# Designing a minibinder against an iron-molybdenum cofactor biosynthesis protein

The target was a dinitrogenase iron-molybdenum cofactor biosynthesis protein from Eubacteriaceae. Its binding site was a largely helical surface and the adjoining loops, with hydrophobic side chains bordered by charged ones.

Target sequence: MKIAVSYDQGQVFDHFGKTKQFKVFDTEGKGVKTKWIVDAPEQNKFMLVGFLKGIGADVLICGKIGKDARQMLTDRNIQIFAGVSGDADAAIEHLLQGQLKDDVSAVCTGNM

Starting 84-residue minibinder: MSEAARRARVLAKLRALLRRLPRKFDRYRRIYERRLEREENADGLFAIAFEFLFILLREGEVSGEEREIIERVIREIAEEAAAD

None of these binders was made or tested, so all structures and outcomes are computed predictions.

At the start, most contacts came from the binder's third helix. Its Asp43, Phe46 and Phe50 gathered around the target's own Phe46, joined by Ala81 from the fourth helix. Further along, binder Glu51, Phe54, Ile55 and Arg58 extended the interface, while Glu39, in a binder loop, formed a salt bridge with target Arg76. Each mutant was built from and compared with the parent sequence, meaning the best design up to that point.

1. Given Glu51 to Ser in the third helix, the mutant was expected to fall short of the parent sequence in binding. Glutamate had rested against target Gly50 and Lys53, whereas the serine mutant could not be placed reliably. Serine probably lacked the reach and negative charge that suit a neighboring lysine. Glu51 stayed.

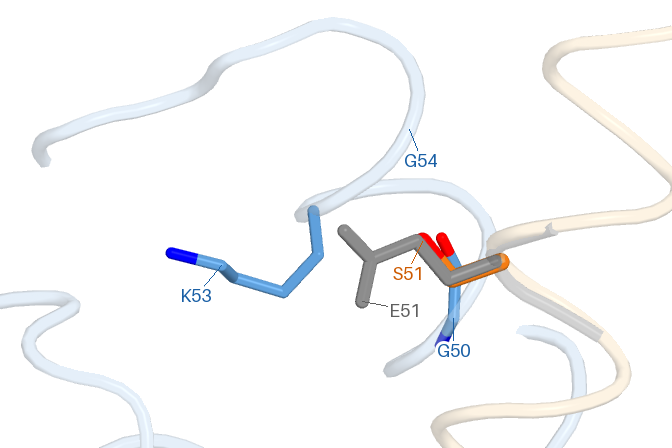
Glu51 to Ser, overlaid on the parent's pose beside target Gly50, Lys53 and Gly54, with the old side chain gray, the new one orange and target residues blue. These views use one predicted model apiece and draw its polar contacts as dashes; only those that persist from model to model count as bonds in the text.

2. In predicted binding, the mutant combining Glu39 to Asp and Phe46 to Ile was impaired. It had no dependable binding position and was dropped. A shorter acid may have strained the salt bridge to target Arg76, or isoleucine may have matched target Phe46 less well than a flat ring.

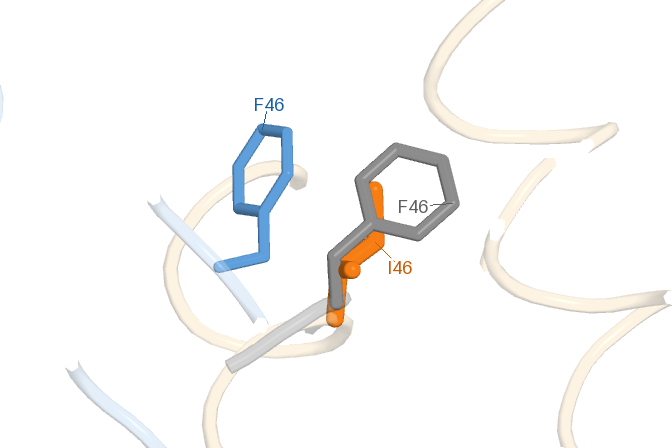
Binder Phe46 to Ile beside target Phe46.

3. In this binder, Phe46 to Tyr with Ala78 to Leu boosted predicted binding. Tyrosine preserved the packing against target Phe46. On the fourth helix, alanine had only grazed target Asn44 and Met47, and leucine settled against both. Filling that space was a plausible source of the gain, although neither substitution was tried alone. Both were carried forward.

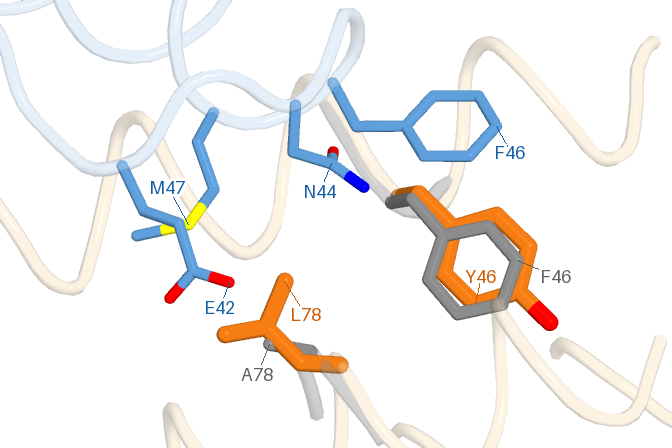
Ala78 to Leu and Phe46 to Tyr with target Glu42, Asn44, Phe46 and Met47.

4. Ile48 to Phe with Phe54 to Ala, both in the third helix, led to a large predicted affinity loss. Ile48 had merely brushed target Arg76, but Phe54 had nestled against target Pro41, Met47 and Phe51. Stripping the ring from that hydrophobic patch seemed the likelier cause. No convincing complex emerged, and the pair was discarded.

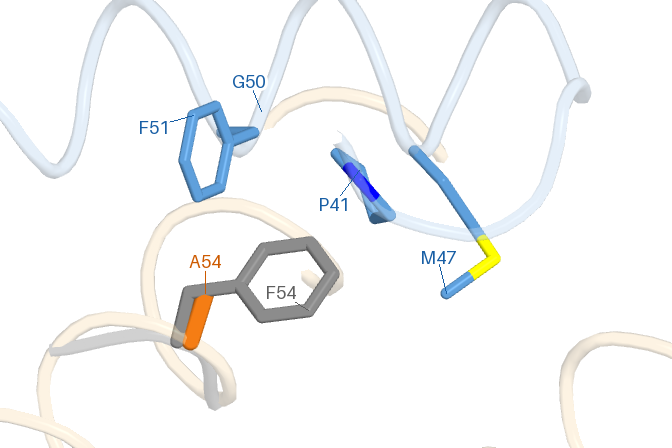
Phe54 to Ala, overlaid on the parent's pose, with target Pro41, Met47, Gly50 and Phe51.

5. The computed verdict on Tyr46 to Trp was sharply reduced binding. Tyrosine had leaned on target Phe46, but with tryptophan the binder's placement became uncertain. The double ring was perhaps too bulky for a spot that accommodated phenylalanine and tyrosine, so Tyr46 remained.

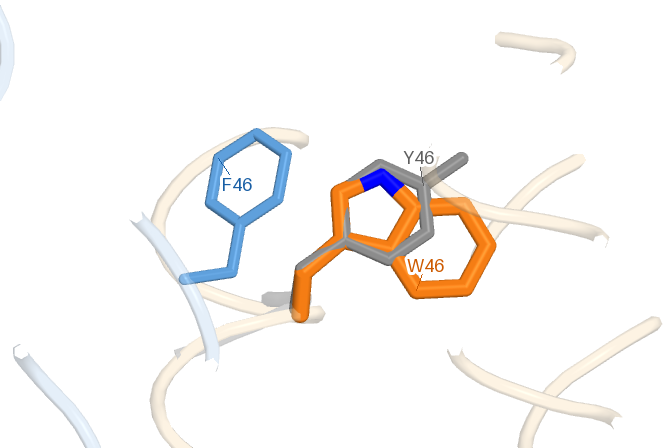
Tyr46 to Trp beside target Phe46.

6. The effect of Phe54 to Gln on modelled binding was strongly negative. The mutant found no reliable fit, and this time position 54 alone had changed. A polar amide was presumably a poor replacement for a ring against target Pro41, Met47 and Phe51. Phenylalanine was retained.

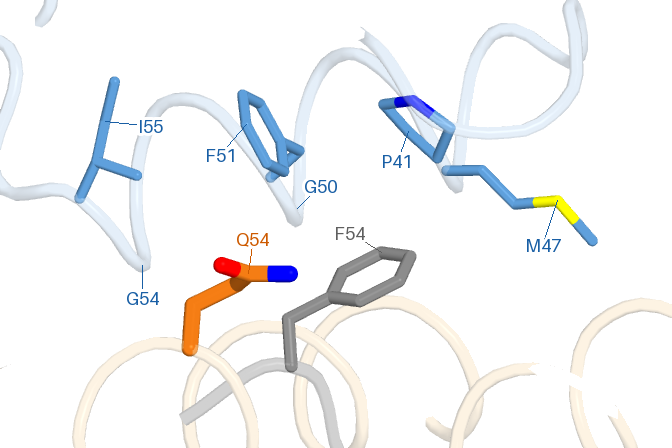
Phe54 to Gln with target Pro41, Met47, Gly50, Phe51, Gly54 and Ile55.

7. With Glu3 to Arg, Arg58 to Ala and Ile69 to Leu, the mutant was expected to bind less well than the parent sequence. Positions 3 and 69, in the first and fourth helices, made no lasting target contact before or after. Arg58 had hydrogen-bonded to the backbone of target Gly54 and lain against target Ile55. Alanine did neither, which may explain the decline. The set was dropped.

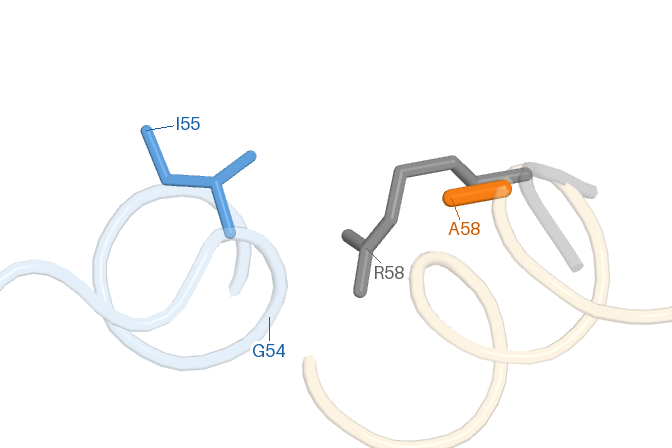
Arg58 to Ala beside target Gly54 and Ile55.

8. Binding-wise, the Ile48 to Leu mutant was predicted to be improved. Isoleucine had skimmed target Arg76, while leucine had no consistent target contact, and binder Ala47 also lost its packing against that arginine. The contacts did not explain the gain, but Leu48 joined the parent sequence.

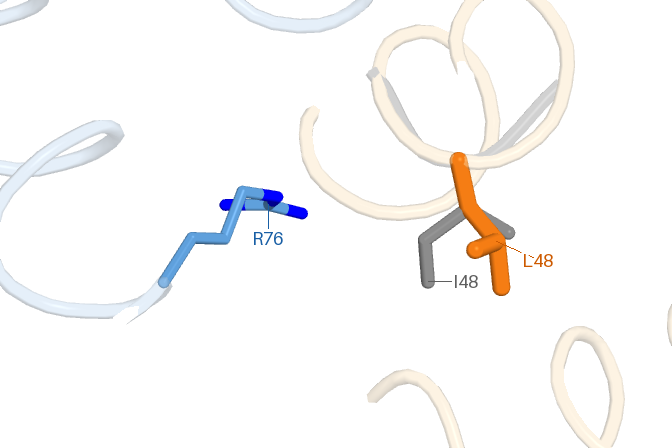
Ile48 to Leu near target Arg76.

9. Ala47 to Val, in the third helix, boosted predicted binding. Alanine had rested on target Val49 alone, whereas valine also reached target Phe46 and Arg76. Its extra methyl groups apparently filled enough space to outweigh two lost contacts: binder Gly44's backbone hydrogen bond to target Arg76, and binder Ile74's packing against target Met47. Val47 was kept.

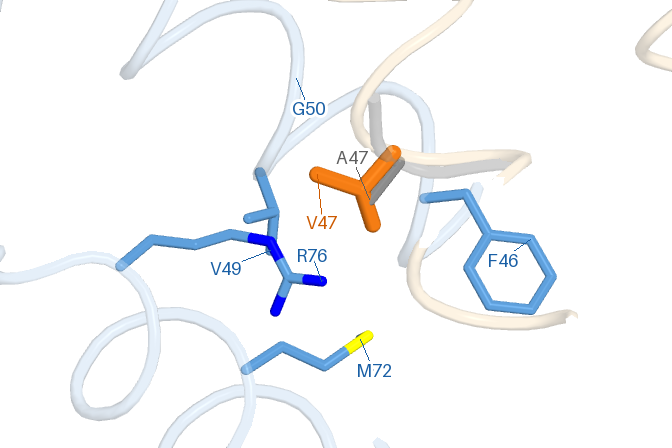
Ala47 to Val with target Phe46, Val49, Gly50, Met72 and Arg76.

10. Glu51 to Tyr brought a steep loss of predicted affinity. The side chain's contacts shifted from target Gly50 and Lys53 to Lys53 and Gly54. Binder Phe54 gained contact with target Gly50, and binder Ile74 with target Met47, yet the mutant was rejected. As with serine, removing a negative charge near the lysine may have been costly, and the ring's bulk may have added to the penalty.

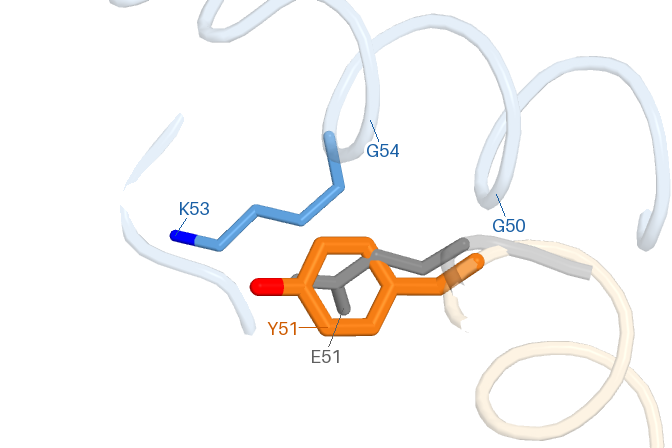
Glu51 to Tyr beside target Gly50, Lys53 and Gly54.

11. The verdict on Phe52 to Leu, Ile55 to Thr and Glu59 to Arg, all in the third helix, was improved predicted binding. Positions 52 and 59 had no stable target contact in either form. Threonine only grazed target Gly54, where isoleucine had packed, and binder Glu51 lost its contact with target Gly50. These changes offered no clear reason for the gain, and all three substitutions went forward together.

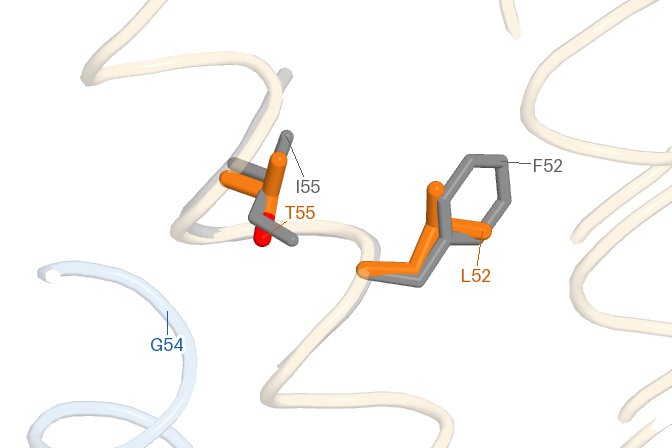
Ile55 to Thr and Phe52 to Leu with target Gly54.

12. The combined effect of Gly44 to Ala, Arg58 to Val and Glu61 to Arg on computed binding was roughly neutral. Valine still lay against target Ile55. It gave up arginine's hydrogen bond to target Gly54 but also removed a positive charge near target Lys2, possibly an even trade. Binder position 44 lost its light touch on target Arg76, binder Glu39 lost its salt bridge, and loop position 61 remained without steady contact. The parent sequence stood.

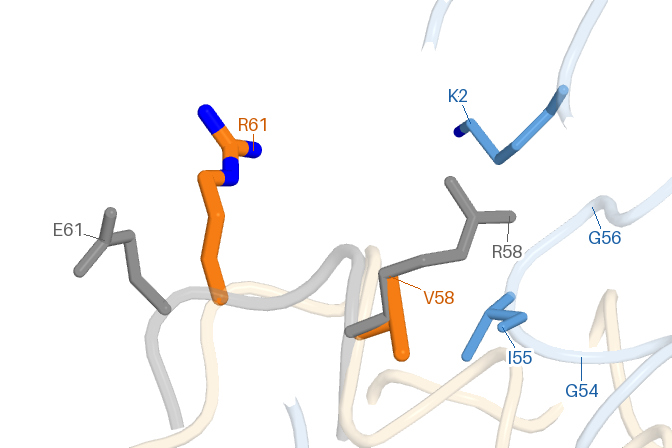
Arg58 to Val and Glu61 to Arg with target Lys2, Gly54, Ile55 and Gly56.

13. Given Tyr46 to Glu, the mutant was expected to trail the parent sequence in binding. Glutamate still met target Phe46, but binder Ala81 no longer did. A charged, flexible side chain probably covered that aromatic ring less well than tyrosine, which stayed.

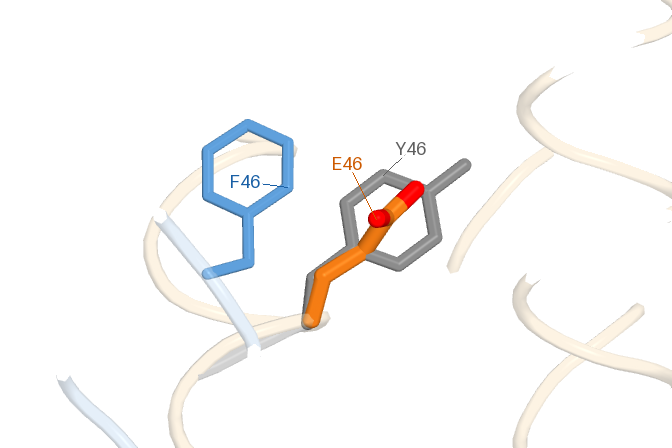
Tyr46 to Glu beside target Phe46.

14. In modelled binding, the Phe50 to Asn mutant was severely impaired. Asparagine kept this third-helix position's contacts with target Phe46 and Met47, and added one with Gly50 and a hydrogen bond to the Phe46 backbone. However, binder Leu78 came away from target Glu42 and Asn44, and binder Ala81 from target Phe46. The new bond seemingly could not repay the lost ring and fourth-helix packing, and the mutant was set aside.

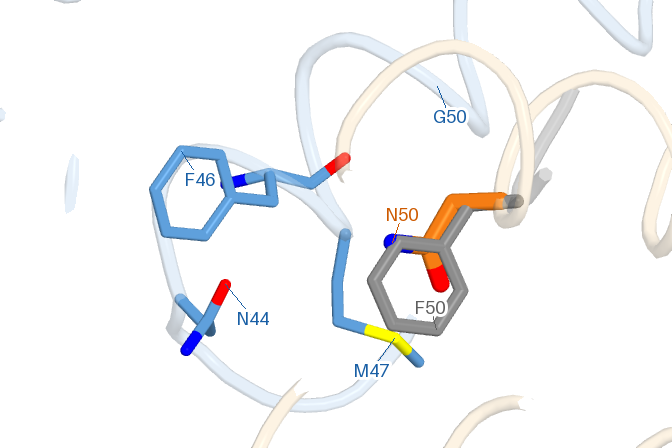
Phe50 to Asn with target Asn44, Phe46, Met47 and Gly50.

15. In this binder, Arg35 to Glu with Val47 to Ile left predicted binding about the same. Position 35, in the second helix, had no persistent target contact either way. Isoleucine kept valine's contacts with target Phe46, Val49 and Arg76 and added Met72, suggesting room for a slightly larger side chain without clear benefit. Neither substitution was adopted.

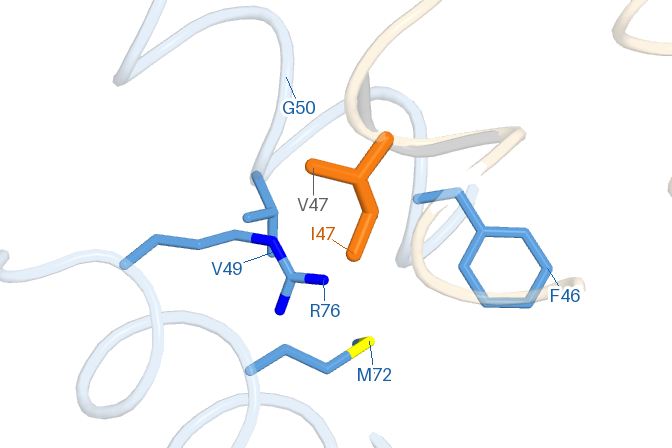
Val47 to Ile with target Phe46, Val49, Gly50, Met72 and Arg76.

16. Phe50 to Asp with Ala81 to Tyr produced a large predicted affinity loss. Both original residues had pressed against target Phe46, and Phe50 against Met47 too, but the mutant had no well-defined binding position. Burying a charge at position 50 was probably unfavorable, and tyrosine may have crowded position 81. Both were rejected.

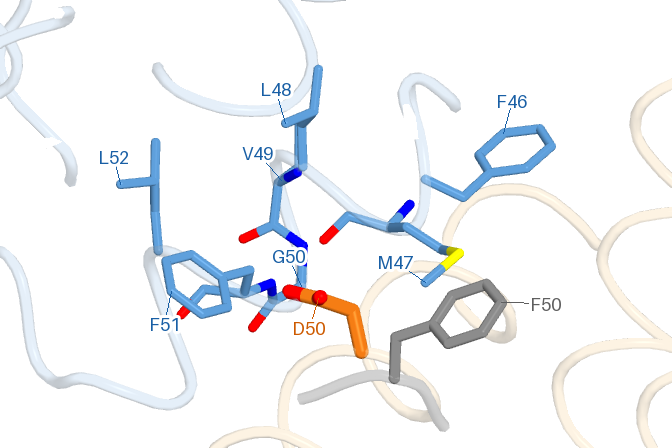
Phe50 to Asp, overlaid on the parent's pose, with target residues Phe46 through Leu52.

The best design was mutant 11, predicted to bind far better than the start and with a confidently modelled interface. It carried Phe46 to Tyr, Ala47 to Val, Ile48 to Leu, Phe52 to Leu, Ile55 to Thr, Glu59 to Arg and Ala78 to Leu.

Final sequence: MSEAARRARVLAKLRALLRRLPRKFDRYRRIYERRLEREENADGLYVLAFELLFTLLRRGEVSGEEREIIERVIREILEEAAAD

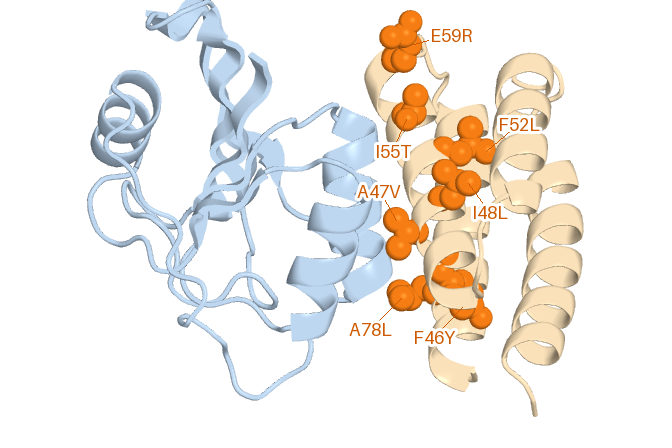
The final complex, with the target pale blue, the binder pale orange and side chains that differ from the start shown as orange spheres.

Against this target, the predictions favored close hydrophobic cover of its Phe46, Met47 and Phe51. On the binder, that meant phenylalanines at 50 and 54, tyrosine or phenylalanine at 46, and a branched valine or isoleucine at 47. Leucine at 78 extended the cover of target Met47, though its benefit was never isolated, and leucine at 48 helped without steady contact.

Around that core, the favored design kept Glu51 beside target Lys53, Glu39 paired with target Arg76, and a side chain at 58 large enough to reach target Ile55. The predictions argued against small or polar replacements at binder positions 50 and 54, tryptophan or glutamate at 46, and serine or tyrosine at 51, even where the replacement made new contacts.